# Tuning a minibinder against a DUF4440 domain-containing protein

The starting design is a 93-residue helical minibinder that lays its first helix across strands and loops of its target, a DUF4440 domain-containing protein.

Target sequence: MSARDESGRTIDQAEEAIQAAMRASDLAELDLLIADDLAFSGPDGAVVGKAADLEAHRTGATRFERIEETLRRTTETPEGGTTETTAVATVWNEGRWVDVSLRWVRDWRIIDGRWQVASGSVTILG

Starting binder sequence: SAAVWPWRGMLLLYRLKKVMKDDISPETRAKLEELKGRFEKIFKQMREHRARGDTSPAGVREGAELIEELKALRPEAAKVVTAAEDAVAAKRQ

This is the structural model for those sequences.
Amino acid sequence: MSARDESGRTIDQAEEAIQAAMRASDLAELDLLIADDLAFSGPDGAVVGKAADLEAHRTGATRFERIEETLRRTTETPEGGTTETTAVATVWNEGRWVDVSLRWVRDWRIIDGRWQVASGSVTILG
Amino acid sequence: SAAVWPWRGMLLLYRLKKVMKDDISPETRAKLEELKGRFEKIFKQMREHRARGDTSPAGVREGAELIEELKALRPEAAKVVTAAEDAVAAKRQ
Repeated sequence: MSARDESGRTIDQAEEAIQAAMRASDLAELDLLIADDLAFSGPDGAVVGKAADLEAHRTGATRFERIEETLRRTTETPEGGTTETTAVATVWNEGRWVDVSLRWVRDWRIIDGRWQVASGSVTILG
Repeated sequence: SAAVWPWRGMLLLYRLKKVMKDDISPETRAKLEELKGRFEKIFKQMREHRARGDTSPAGVREGAELIEELKALRPEAAKVVTAAEDAVAAKRQ
């Protein structure tokens, strides 16, 4: 039996929601799904906080025209859980749309009654 | 969600490495090799800095300086990488 936040979302439903919000650059939904103290690691260990992540979506510096999930692995604990996904994506990068395969790891917690990402990482696949 | 500056640089490095596998001029290859080295050095320093876990004011400043180096390198490198990609695409037309 999967844990649910106050809106009735499982962690997998939260993962689906954040991917949709990323595709749409939905700042309001991203604000609800991302913890204020977010520590998100880039491919070589650079750490990004919530304000910088939202700003990238706001300005269009980061855009996802497509995210097509190919794998998901979910691990739950009473206080939270982890989603690991791989996807084929089309990403805006420095003036060009780039087709790339990516792996996200997101560490979720229930904060203020909502699933929120508190940490994680992204890796470029092959 | 998505990384900002280091992520943007890592995608650019990915593009750089990809275009270097194609039929590019020796001059372009030399420019891309130099840029590749600069990115890899910055990313190595960032990984080492993070591994040290230095939260002192000097440590925080060091991390910020690496981010600024990456910010400065990114637009310079993007011009060269994009030009190389365009040249490769033109040959395939």

Along the binder's helix 1, Trp7, Leu11 and Tyr14 meet a largely nonpolar target surface. Helix 2 reaches the target loop around Asp44, while helix 3 faces target Glu94 and Arg96. All structures and binding outcomes here are computed predictions, not laboratory measurements. Each mutant is compared with the parent sequence, meaning the best design so far.

## Helix 1 and the target's strands

Binder Leu11 rests against target Val91, Asn93, Val100 and Ile124. What does shortening it with L11V do?

Result: Predicted affinity is essentially unchanged, and the parent sequence stays. Valine keeps Val91 and Asn93 and trades Val100 and Ile124 for target Val98. A smaller nonpolar side chain appears to be adequate.

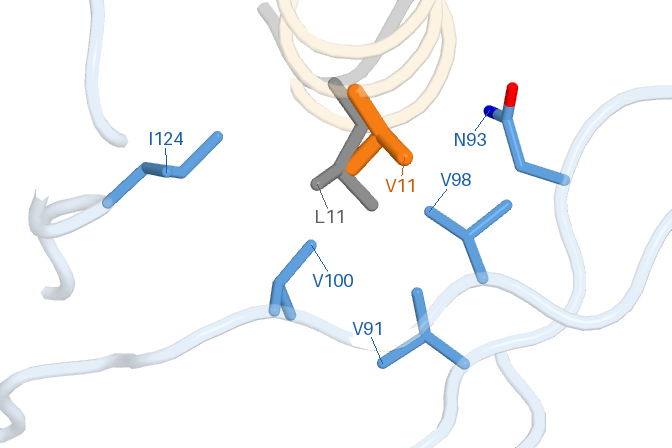
L11V beside target Val91, Asn93, Val98, Val100 and Ile124, with the old side chain gray, the new one orange and target residues blue. Each close-up shows one of several predicted models, with close polar atoms joined by dashes; some don't hold up in repeat predictions, and the text doesn't count them.

What if the same leucine, facing that same patch, becomes polar through L11Q?

Result: Predicted affinity is far lower, so leucine remains. Glutamine touches only target Asn93. Its amide probably suits the surrounding valines and isoleucine poorly, since they cannot replace the hydrogen bonds it makes with water.

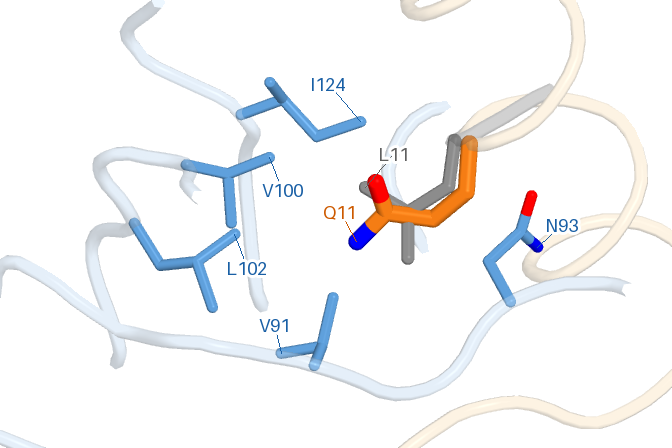
L11Q with target Val91, Asn93, Val100, Leu102 and Ile124.

Binder Val4 touches Ala56 in a target helix. Does trimming it with V4A matter?

Result: The mutation is expected to leave affinity about the same and is not kept. Alanine still reaches Ala56, suggesting that valine's extra bulk contributes little.

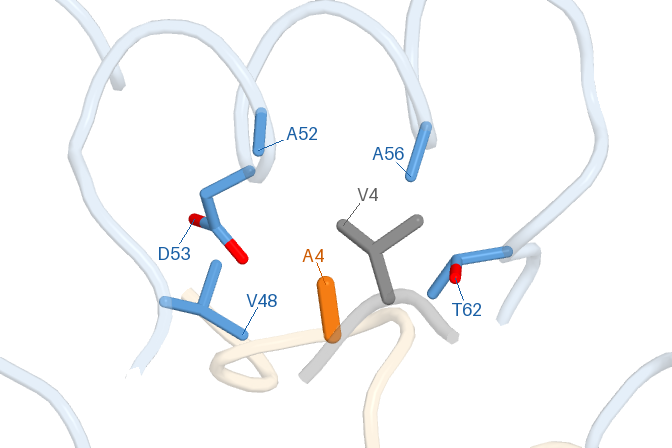
V4A near target Val48, Ala52, Asp53, Ala56 and Thr62.

Binder Met10 lies against Pro43 in a target loop. How does the branched replacement M10I fare?

Result: Predicted binding holds steady, and methionine stays. Isoleucine touches both Pro43 and target Asp44, but a hydrocarbon presumably gains little from meeting a carboxylate.

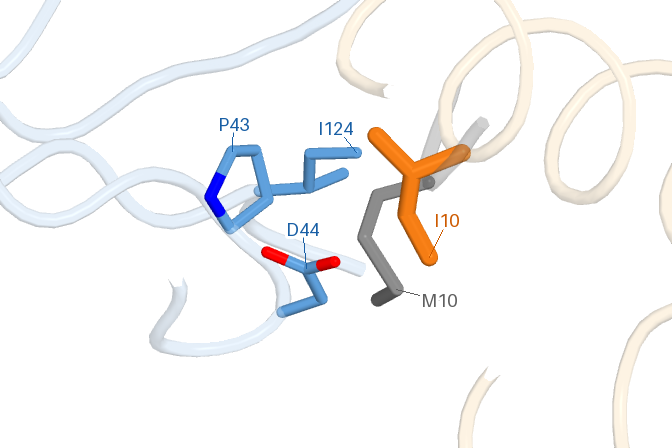
M10I with target Pro43, Asp44 and Ile124.

## Helix 3 and the Glu94 loop

Binder Thr82 only grazes target Glu94 and Arg96. What follows from T82N?

Result: This mutation is predicted to boost binding, and it enters the parent sequence. Asn82 hydrogen-bonds to the backbone of Glu94 and lies against Arg96. Its amide reaches farther than threonine's hydroxyl, which likely allows the new bond. The gain comes even though binder Glu85 loses its salt bridge to Arg96 and binder Tyr14 loses contact with target Val98.

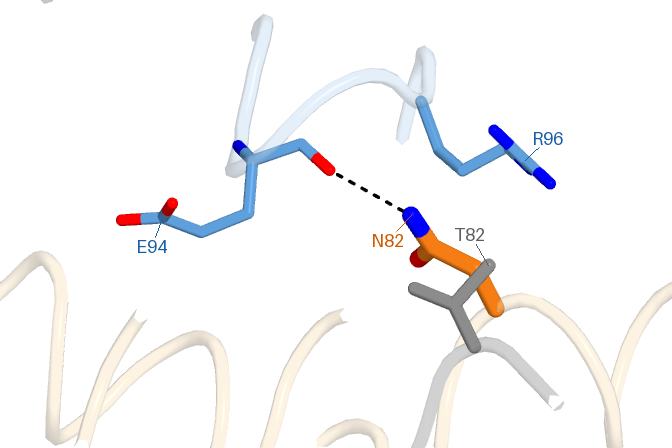
T82N with target Glu94 and Arg96.

## The N-terminus and helix 1

Binder Ser1 hydrogen-bonds to target Asp53 and has a backbone hydrogen bond with target Trp104. What does the nonpolar substitution S1I bring?

Result: Predicted affinity hardly moves, so serine stays. Isoleucine keeps the Trp104 bond and nestles among target Ile18, Ile34, Leu38, Phe40, Asp53 and Val117, giving up the hydrogen bond to Asp53. The contacts alone do not explain why so much added packing yields nothing.

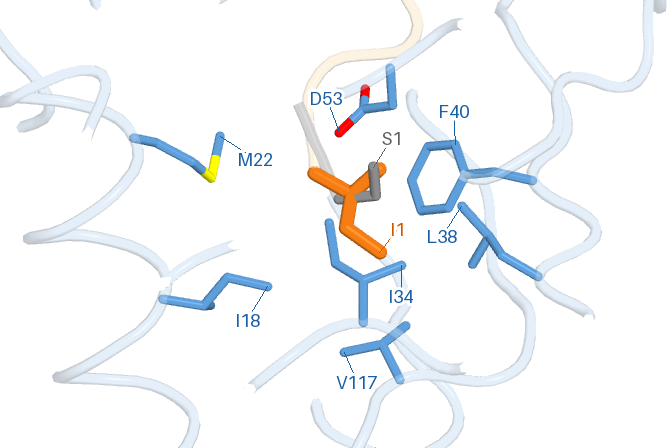
S1I among target Ile18, Ile34, Leu38, Phe40, Asp53 and Val117.

Binder Trp5 makes only glancing contact with target Val48. What happens when W5D puts a small acid there?

Result: Predicted affinity increases, and the mutant becomes the parent sequence. Asp5 has no lasting target contact, so the effect is probably indirect, perhaps through removal of an exposed ring or a favorable negative charge near the start of the helix. Neighboring contacts shift: binder Pro6 trades target Val48 for Asp44, binder Tyr14 regains target Val98, and binder Leu11 loses target Val100.

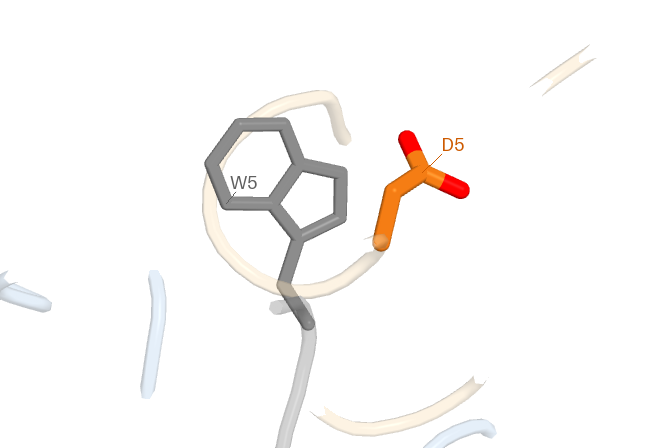
W5D with the old binder laid onto the new pose and no target residue close enough to draw.

Binder Pro6 now sits against target Asp44 and Ala46. What is the effect of P6N?

Result: The mutation is expected to enhance affinity and is carried forward. Asn6 keeps the Ala46 contact and hydrogen-bonds to Asp44, which proline has no donor to do. That bond is a plausible cause, possibly helped by binder Ala3, Val4 and Arg47 settling against target Ala46, Ala56 and Asp44, respectively.

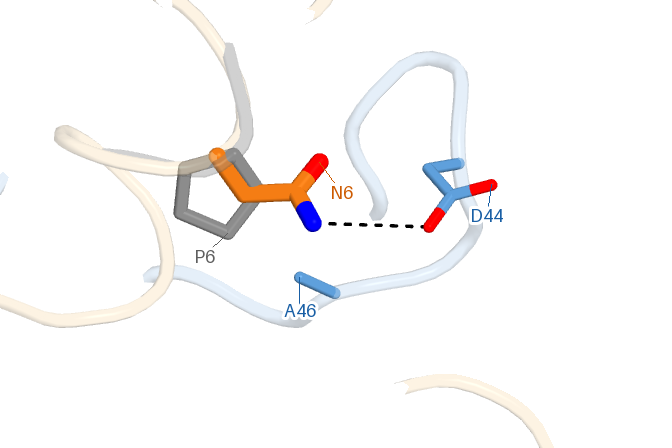
P6N with target Asp44 and Ala46.

Farther along helix 1, binder Val19 has no consistent contact with the target. How does V19L compare?

Result: Predicted affinity is about level, and valine is retained. Leucine also fails to engage the target, which probably explains the indifference.

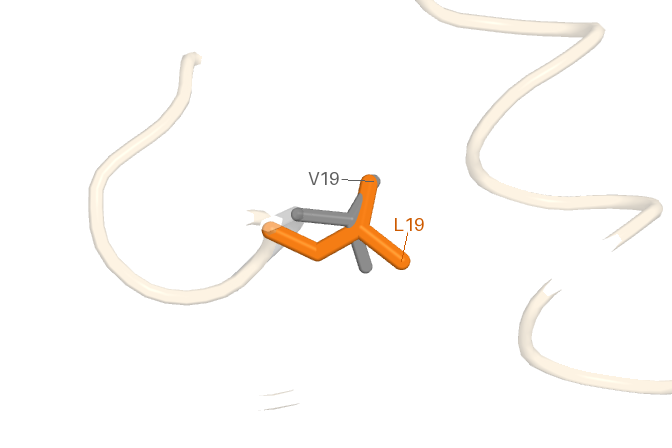
V19L, with no target residue near enough to show.

Binder Leu12 leans on target Glu94 and shares a backbone hydrogen bond with target Asn93. What does L12H do here?

Result: It is predicted to diminish binding, so leucine stays. Histidine hydrogen-bonds to Glu94 and touches Asn93, but the backbone bond disappears, as does the bond from binder Arg15 to the Asn93 backbone. The new polar contact seems not to repay the disturbance around Asn93.

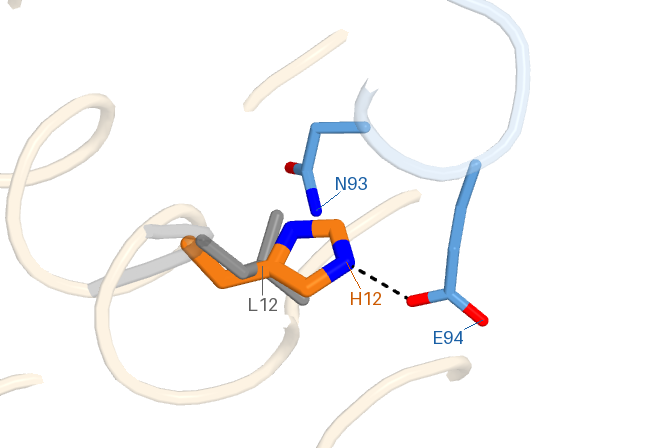
L12H with target Asn93 and Glu94.

## Helix 2 and the Asp44 loop

Binder Arg47 lies against target Asp44 and forms a salt bridge with it. What comes of removing the charge with R47Q?

Result: No real change in affinity is predicted, and the parent sequence stands. Glutamine hydrogen-bonds to the Asp44 backbone instead, which may compensate for the lost salt bridge.

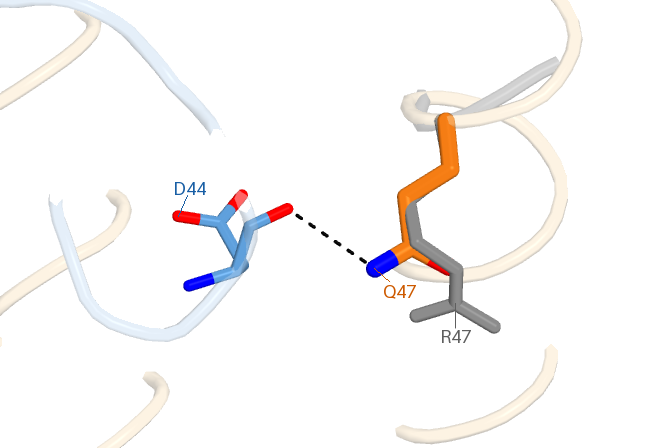
R47Q beside target Asp44.

## The contact face of helix 1

Binder Val4 touches target Ala56 in the current parent sequence. What if V4I enlarges it?

Result: Predicted affinity stays much the same, and valine is kept. Isoleucine adds a contact with target Val48. Since alanine was also neutral, size seems to matter little among these nonpolar residues.

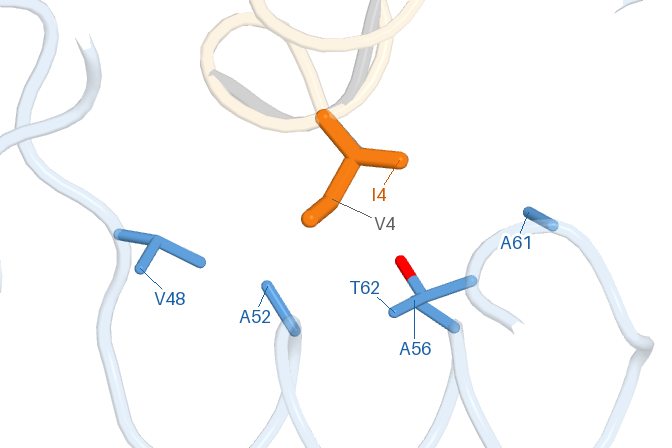
V4I near target Val48, Ala52, Ala56, Ala61 and Thr62.

Binder Met10 now meets both Pro43 and Asp44 of the target. How does the smaller, more polar M10T perform?

Result: The mutant is expected to bind about as well as the parent sequence and is not adopted. Threonine holds on to Pro43 alone, so the contact with Asp44 looks dispensable at this position.

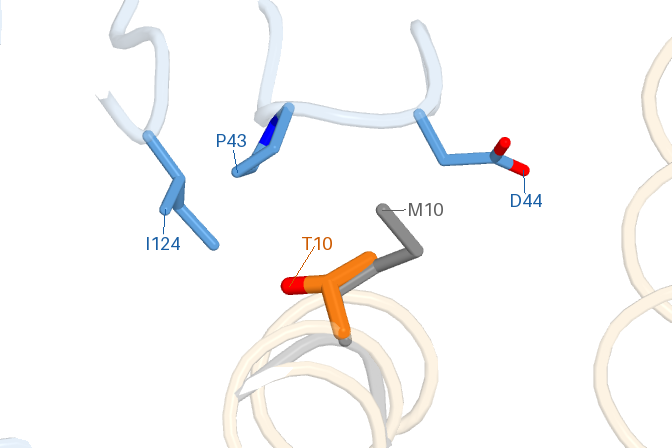
M10T with target Pro43, Asp44 and Ile124.

Binder Tyr14 covers target Val98, Val100 and Ile124. Does the smaller ring of Y14H make a difference?

Result: Predicted binding is comparable, and tyrosine remains. Histidine retains only Ile124, but binder Leu11 picks up target Val91 and Val100, perhaps making up for the lost coverage.

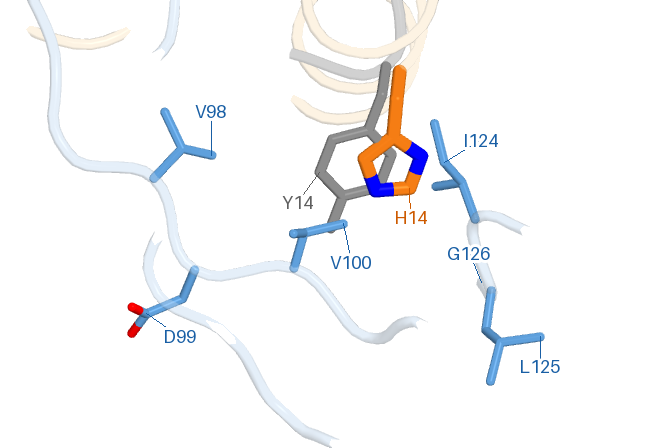
Y14H with target Val98, Val100, Ile124 and their neighbors.

In the current parent sequence, binder Leu11 has steady contact only with target Asn93. What does L11S do?

Result: Predicted affinity decreases sharply, and the mutation is discarded. Serine still touches Asn93, but binder Leu12 loses its backbone bond to that residue, and binder Ala3 and Val4 lose target Ala46 and Ala56. Taken with the valine and glutamine mutants, this suggests that nonpolar bulk at position 11 helps seat the helix.

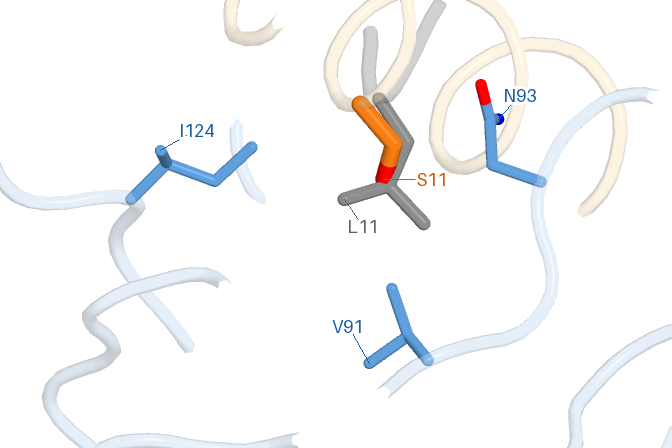
L11S with target Val91, Asn93 and Ile124.

With binder Met10 lying against target Pro43 and Asp44, what does a positive charge from M10K do?

Result: Predicted affinity is little changed, so methionine stays. Lysine keeps both contacts and forms a salt bridge with Asp44, while binder Asn6 loses its hydrogen bond to that residue. One interaction may simply replace the other.

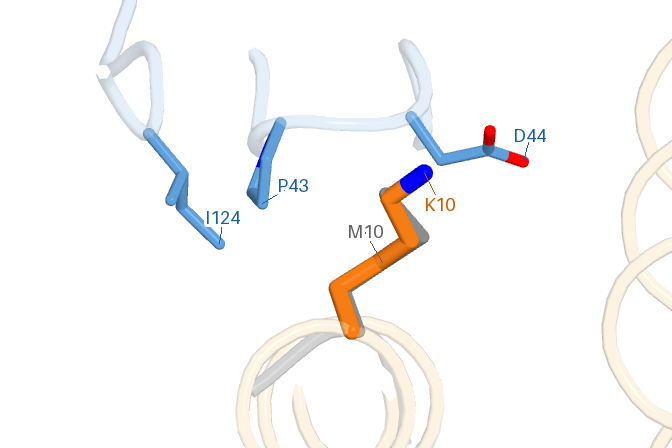
M10K with target Pro43, Asp44 and Ile124.

## The whole interface

The best design carries T82N, W5D and P6N, and its predicted affinity is far higher than that of the starting design.

Final binder sequence: SAAVDNWRGMLLLYRLKKVMKDDISPETRAKLEELKGRFEKIFKQMREHRARGDTSPAGVREGAELIEELKALRPEAAKVVNAAEDAVAAKRQ

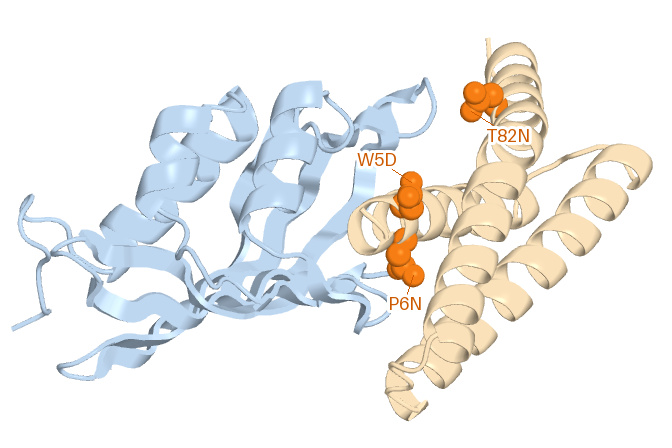
The final complex, with the target pale blue, the binder pale orange and side chains that differ from the start as orange spheres.

The predictions favor a helix that presents nonpolar side chains to the target's strands. Binder position 11 is the most sensitive of those tested and takes leucine or valine. Binder Trp7 and Tyr14 flank it, though Trp7 is untested and position 14 accepts histidine.

Around that core, the predictions favor hydrogen bonds to the target's loops: binder Asn6 to target Asp44, and binder Asn82 to the target Glu94 backbone. They also favor aspartate over tryptophan at binder position 5, and leucine over histidine at 12, where binder Leu12 and Arg15 both bond to target Asn93.

Binder positions 1, 4, 10, 19 and 47 tolerate the substitutions tried, with no predicted gain even where contacts are added. The changes to avoid, by these predictions, are polar side chains at position 11 and histidine at position 12.